How does a small protein grip a surface where greasy side chains lie among charged ones? The target, a DUF4952 domain-containing protein from Pseudomonas, presents leucine, isoleucine and methionine on its strands, with aspartate, phenylalanine and arginine nearby. A binder must cover the nonpolar groups while leaving the charges access to water or a partner.

Target sequence: MRPLITLALLLLCGALQAAPQCADFLGALGAYPKGIEYLGCRQEPELQTAPLIATYRVKGAEAGAAEGYLHHAFGMPRLLFICCMWDSFRHFHRAPQSGIGYEILMASEETPVNQRSQWARIEFFYITVSVDTLEP

Starting minibinder, 71 residues: GLSGLDIFSKEEFEEIKKLYEKNKKSLSAKKLADIVAELILKIMERNKIKRANEKNAKYLYRLFLYEVERQ

All structures and binding outcomes here are computed, not measured in an experiment. Each mutant is made from, and compared with, the incumbent, the best design so far. Residues belong to the binder unless marked as the target's.

The first mutant changes Tyr59 to Glu and Tyr66 to Ile, both in helix 3. Tyr59 rests against target Phe89 and Arg90 and hydrogen-bonds to the latter's backbone, while Tyr66 covers target Leu80 and Ile82. What is the verdict?

Prediction: Strongly detrimental. No reliable binding arrangement emerges. Losing two aromatic rings probably strips away packing, though their shares cannot be separated.

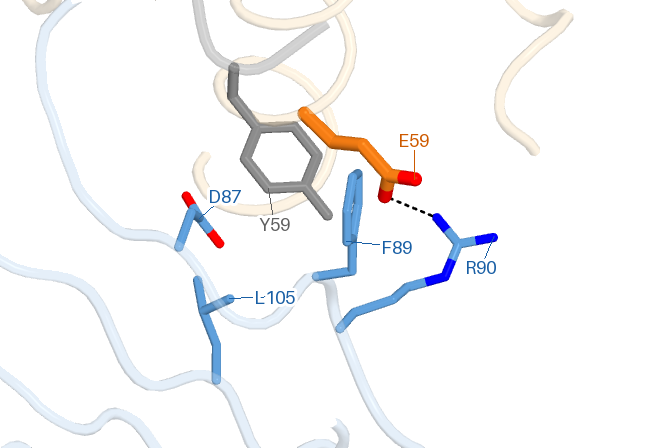
Tyr59 to Glu, with the old side chain gray, the new one orange, and target Asp87, Phe89, Arg90 and Leu105 blue. Here and below, any dashes link polar atoms that lie close in one sampled model; some don't hold up in repeat predictions, and the text doesn't count them.

Loop residue Lys50 grazes target Gln48. Arg62, in helix 3, lies against target Ile82, Met85 and Phe89 and forms a salt bridge with target Asp87. Is changing Lys50 to Leu and Arg62 to Phe harmful or helpful?

Prediction: Very harmful, apparently. The binder cannot be placed with confidence. Phenylalanine offers nonpolar surface but cannot form a salt bridge, which may explain the loss.

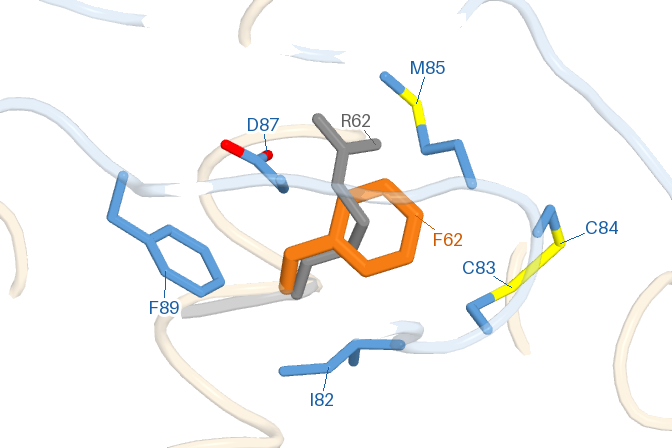
Arg62 to Phe, overlaid on the earlier pose, near target Ile82, Met85, Asp87 and Phe89.

Tyr61, in helix 3, contacts target Cys83, and Arg62 pairs with target Asp87. With Tyr61 to Leu and Arg62 to Ile, would the binder lose grip?

Prediction: Yes, its grip would loosen greatly. Its placement becomes uncertain, plausibly because isoleucine has neither arginine's reach nor its charge, although Leu61 may contribute.

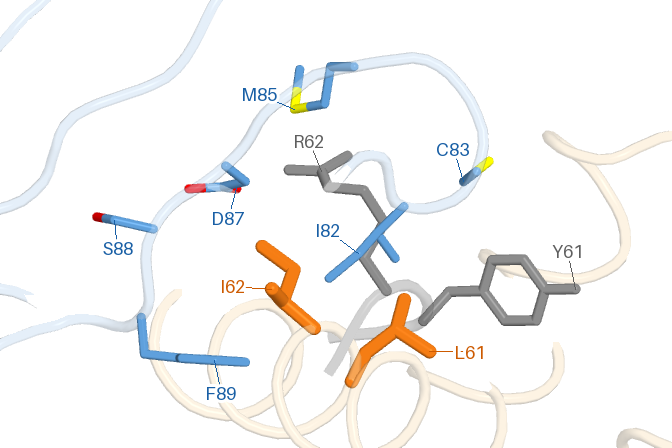
Arg62 to Ile and Tyr61 to Leu, with target Ile82, Cys83, Asp87 and Phe89.

Leu65, in helix 3, sits against target Ile82 and Cys83. How does Leu65 to Val affect affinity?

Prediction: Affinity increases greatly, and this mutant becomes the incumbent. Val65 keeps only target Ile82, while Ala29 now meets target Cys83. Lys30 loses its salt bridge to target Glu110, and Tyr66 leaves target Ile82. The smaller side chain may let the binder settle more comfortably against the strand.

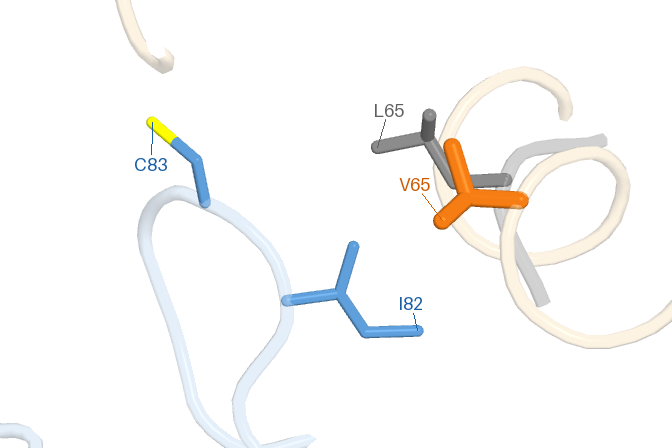
Leu65 to Val beside target Ile82 and Cys83.

Lys30, in helix 2, now skims target Cys83 and Cys84, and loop residue Arg51 leans on target Leu47. Which way does binding move with Lys30 to Thr and Arg51 to Pro?

Prediction: No clear change, so the incumbent stays. Both new residues keep those contacts, Asn56 gains a hydrogen bond to target Arg90, and Arg62 reaches target Cys83. Neither replaced charge seems essential.

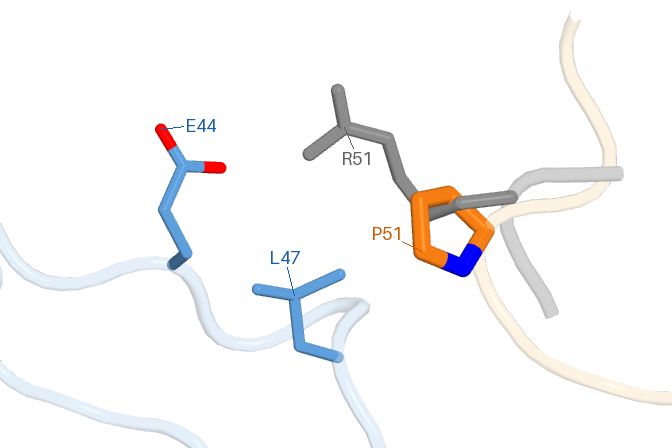
Arg51 to Pro near target Glu44 and Leu47.

Ala29, in helix 2, touches target Cys83, and Arg51 touches target Leu47. With Ala29 to Asp and Arg51 to Met, does the binder become less sticky?

Prediction: No, it becomes stickier, and both replacements join Val65 in the incumbent. Asp29 still meets target Cys83, while Met51 spans target Glu46 and Leu47. Flexible, nonpolar methionine may fit this loop better, but either replacement could be responsible.

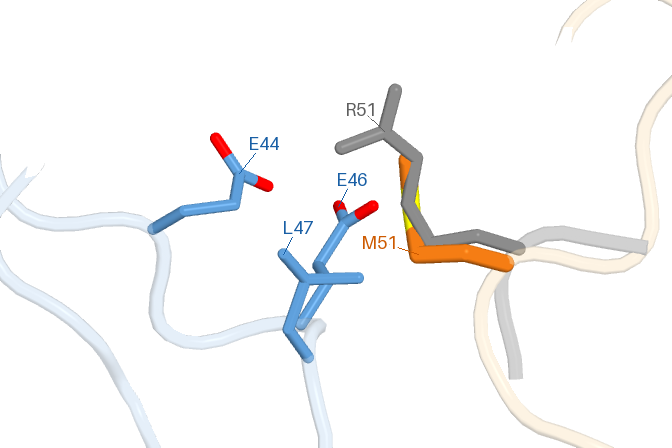
Arg51 to Met with target Glu44, Glu46 and Leu47.

In this incumbent, Lys30 rests on target Cys84, and Tyr59 contacts target Asp87, Phe89 and Arg90. What is the verdict on Lys30 to Leu with Tyr59 to His?

Prediction: Severely detrimental. No dependable complex appears. Histidine's smaller ring may be unable to reproduce tyrosine's packing and hydrogen bond together, though Leu30 could share the blame.

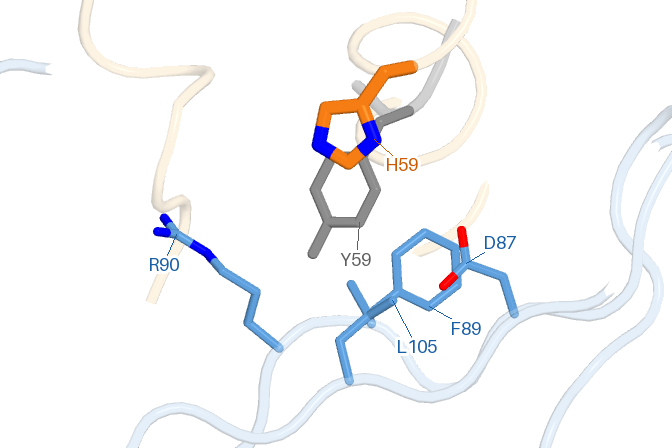
Tyr59 to His among target Asp87, Phe89, Arg90 and Leu105.

Tyr59 bonds to the backbone of target Arg90, and Tyr66 now covers target Leu80 and Phe89. Is changing Tyr59 to Asp and Tyr66 to Asp harmful or helpful?

Prediction: Very harmful, apparently. The binder finds no convincing position. Short, charged side chains are costly to remove from water and probably make poor covers for this largely nonpolar patch.

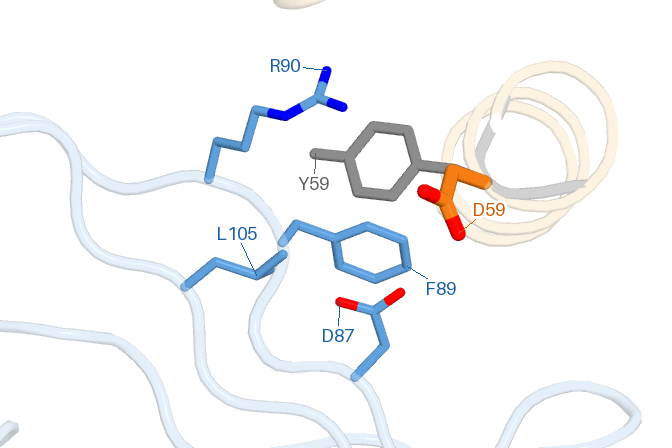
Tyr59 to Asp, overlaid on the earlier pose, with target Asp87, Phe89 and Arg90.

Tyr61 now only brushes target Cys83, while Leu63, also in helix 3, presses against target Phe89. Would Tyr61 to Ile with Leu63 to Arg cost the binder its grip?

Prediction: Yes, its grip would loosen sharply. With no trustworthy arrangement to inspect, one suspect is the charge introduced where leucine met an aromatic ring.

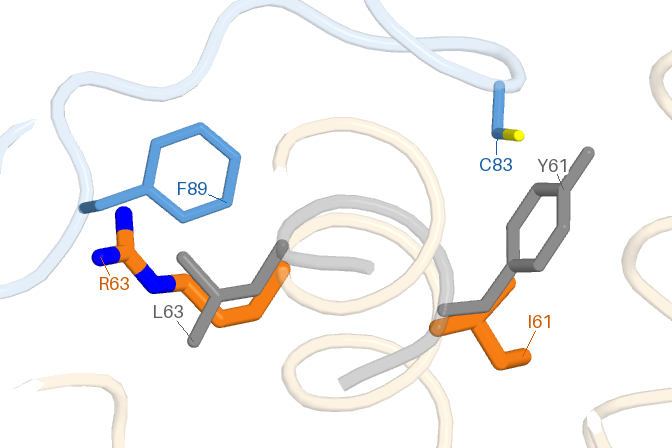
Leu63 to Arg and Tyr61 to Ile beside target Cys83 and Phe89.

Leu2, in the binder's opening loop, makes glancing contact with target Arg90. What does Leu2 to Lys do to affinity?

Prediction: Nothing discernible, and the incumbent stays. Lys2 has no lasting target contact, suggesting that leucine's light touch contributes little.

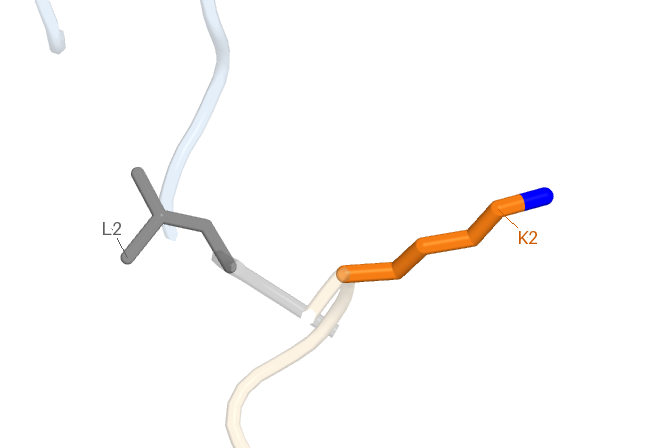
Leu2 to Lys, with the old binder overlaid on the new pose and no target residue close enough to draw.

Tyr61 lightly touches target Cys83, while Arg62 combines nonpolar packing with its bridge to target Asp87. Which way does binding move with Tyr61 to Phe and Arg62 to His?

Prediction: Steeply downward. No binding mode is well defined. The change at 61 is conservative, so suspicion falls mainly on histidine, which is shorter than arginine and mostly uncharged.

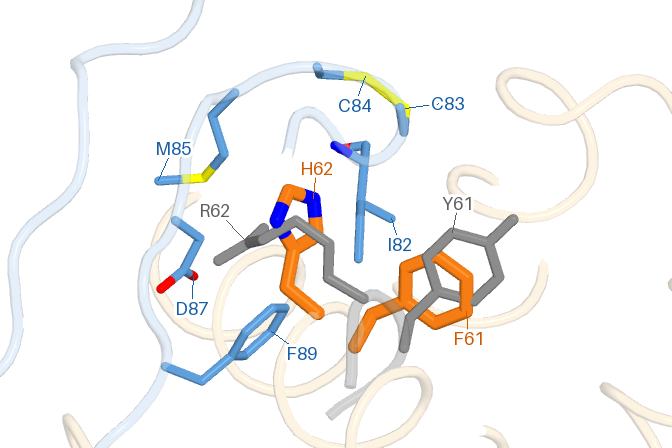
Arg62 to His and Tyr61 to Phe, with target Ile82, Cys83, Met85 and Asp87.

Leu2 grazes target Arg90, whose backbone hydrogen-bonds with Tyr59. With Leu2 to Thr and Tyr59 to Phe, is the binder less sticky?

Prediction: Yes, far less sticky. Thr2 makes no steady contact, and Phe59 retains only packing against target Arg90. Met51 leaves target Leu47, although Ala33 and Arg62 gain target Cys83. Since position 2 tolerates lysine, the missing tyrosine hydroxyl is the likelier cause.

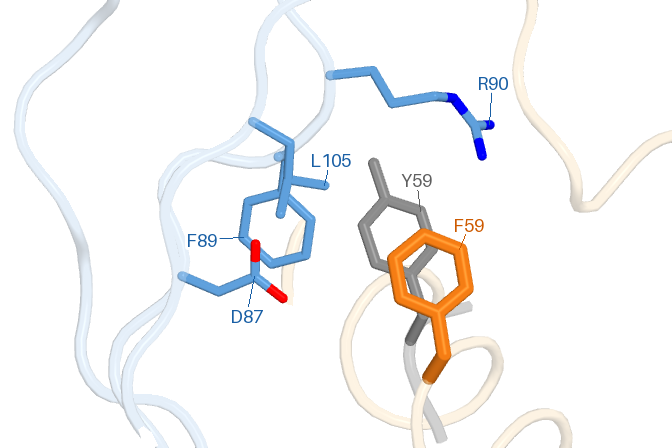
Tyr59 to Phe near target Asp87, Phe89, Arg90 and Leu105.

Tyr59 and Leu63 both lie against target Phe89. What is the verdict on Tyr59 to Lys with Leu63 to Met?

Prediction: Strongly detrimental. Met63 preserves that contact, but Lys59 finds no stable partner. Again Ala33 and Arg62 gain target Cys83 while Met51 loses target Leu47. The vacated tyrosine site probably accounts for much of the decline.

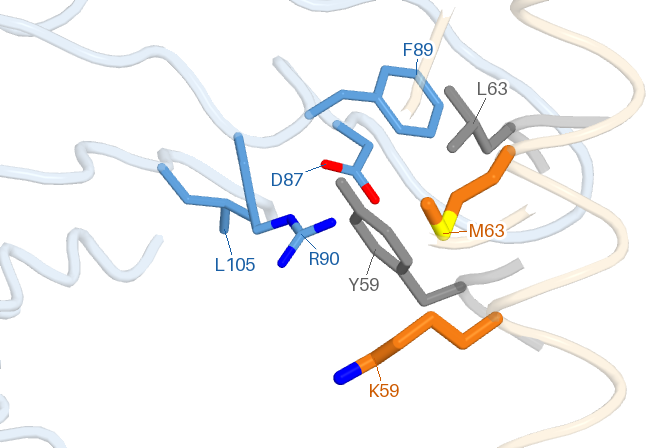
Tyr59 to Lys and Leu63 to Met, with target Asp87, Phe89 and Arg90.

Tyr59 spans target Asp87, Phe89 and Arg90. Is Tyr59 to Ala, on its own, harmful or helpful?

Prediction: Very harmful, apparently. The binder no longer docks convincingly. This single replacement isolates the tyrosine's importance, presumably because a methyl group supplies neither its broad packing nor its hydrogen bond.

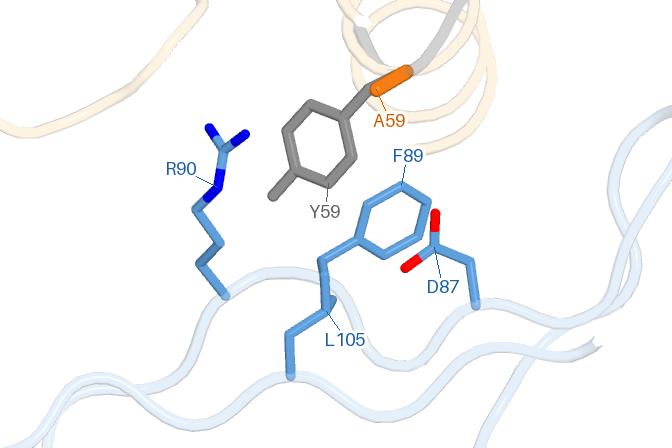
Tyr59 to Ala, overlaid on the earlier pose, beside target Asp87, Phe89 and Arg90.

Tyr59 holds the backbone of target Arg90 and shares target Phe89 with Leu63. With Tyr59 to Arg and Leu63 to Ile, would the binder lose grip?

Prediction: Yes, a great deal. Ile63 still meets target Phe89, but Arg59 makes no persistent contact, perhaps repelled by target Arg90. Arg62 trades target Phe89 for target Cys83, and Met51 loses target Leu47.

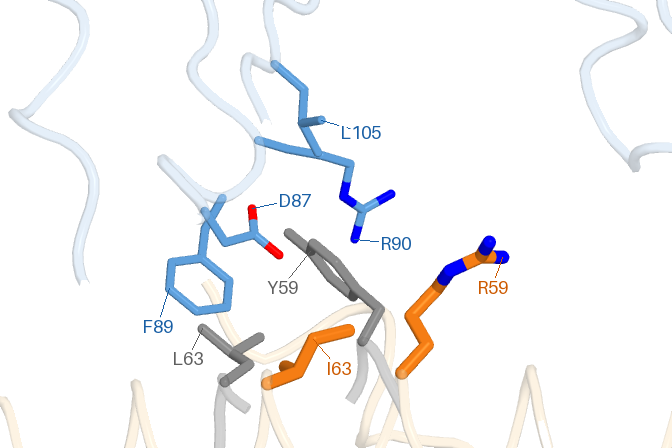
Tyr59 to Arg and Leu63 to Ile among target Asp87, Phe89 and Arg90.

Leu2 skims target Arg90, and Asp29 sits against target Cys83. How do Leu2 to Tyr and Asp29 to Val affect affinity?

Prediction: Affinity decreases. Both new residues keep those contacts, while Ala33 gains target Cys83 and Lys30 loses target Cys84. These shifts do not clearly explain the decline.

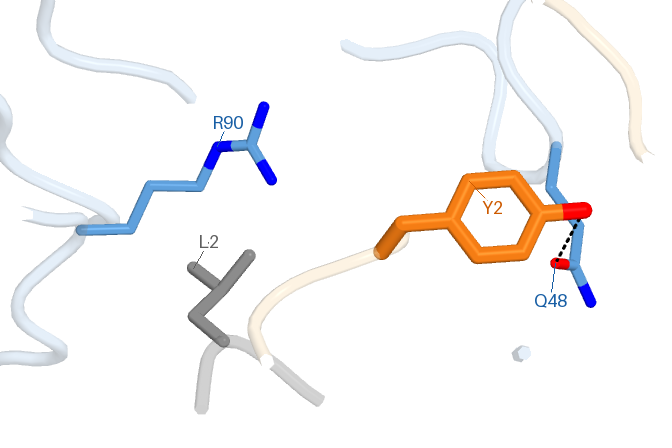
Leu2 to Tyr, with the old binder overlaid on the new pose, near target Gln48 and Arg90.

Lys50 now makes only faint contact with target Glu46. Which way does binding move with Lys50 to Thr?

Prediction: Neither way appreciably, so the incumbent stays. Thr50 brushes target Glu46 and Leu47, and Lys30 regains its salt bridge with target Glu110. Both that bridge and position 50 appear peripheral.

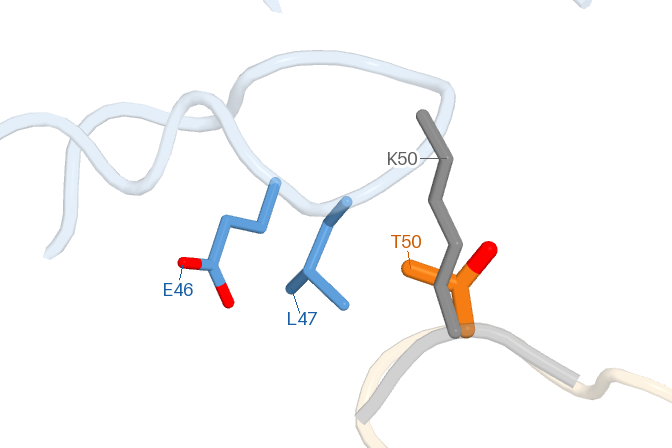
Lys50 to Thr beside target Glu46 and Leu47.

Tyr59 packs and hydrogen-bonds at target Arg90, while Leu63 covers target Phe89. Do Tyr59 to Gln and Leu63 to Phe make the binder less sticky?

Prediction: Yes, much less sticky. Phe63 keeps target Phe89 and Arg62 gains target Cys83, but Gln59 merely grazes target Arg90 and Leu105. A hydrogen-bonding group without tyrosine's ring seems insufficient, though Phe63 may also matter.

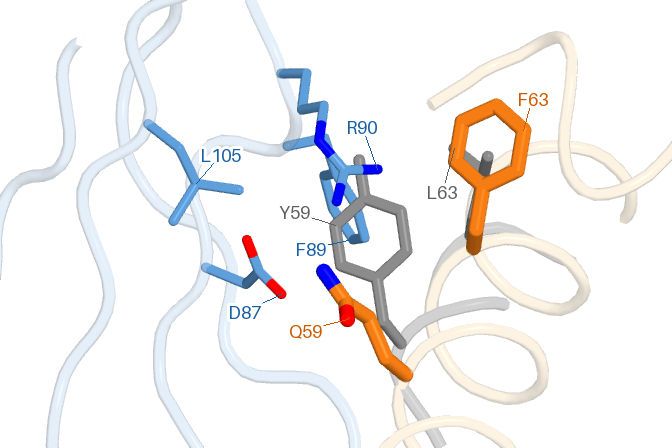
Tyr59 to Gln and Leu63 to Phe, with target Phe89, Arg90 and Leu105.

Leu2 just reaches target Arg90, and Arg70, near the end of helix 3, has no regular target partner. What is the verdict on Leu2 to Arg with Arg70 to Tyr?

Prediction: Beneficial, making this mutant the incumbent. Arg2 has no steady contact, whereas Tyr70 lies across target Leu80 and Ile82. Extra cover for these nonpolar strand residues is the likely reason, although neither replacement is tested alone.

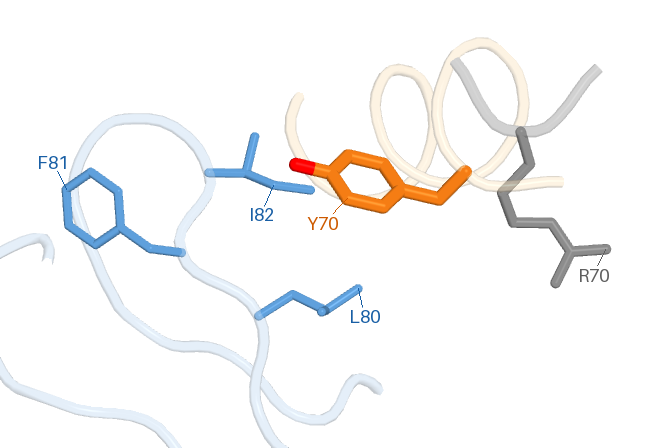
Arg70 to Tyr beside target Leu80, Phe81 and Ile82.

This incumbent is the best design overall, carrying Leu2 to Arg, Ala29 to Asp, Arg51 to Met, Leu65 to Val and Arg70 to Tyr. Its interface is confidently modelled, and it is predicted to bind far better than the start.

Final sequence: GRSGLDIFSKEEFEEIKKLYEKNKKSLSDKKLADIVAELILKIMERNKIKMANEKNAKYLYRLFVYEVEYQ

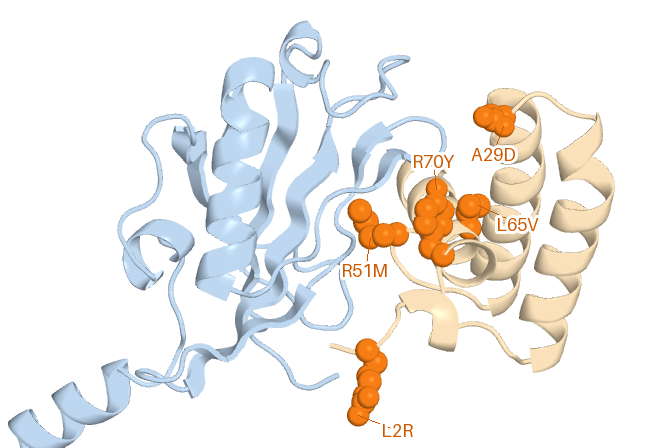
The final complex, with the target pale blue, the binder pale orange, and side chains that differ from the start as orange spheres.

The predictions favor a binder whose third helix combines nonpolar packing with well-placed polar groups. Position 59 calls for tyrosine, which contacts target Asp87, Phe89 and Arg90 and bonds to the Arg90 backbone. Position 62 appears to need arginine, bridging to target Asp87 while lying along target Ile82, Met85 and Phe89, although it is only ever replaced alongside another residue.

Around these, the predictions favor compact valine over leucine at 65, and designs with nonpolar Leu63 against target Phe89 and aromatic Tyr66 and Tyr70 around target Leu80. At the edges, Asp29 and Met51 are favored as a pair, while positions 2 and 50 tolerate some change. The changes to avoid are those that remove tyrosine's ring or hydroxyl at 59, give up the salt bridge at 62, or, on the evidence of paired replacements, put charge at 63 or 66.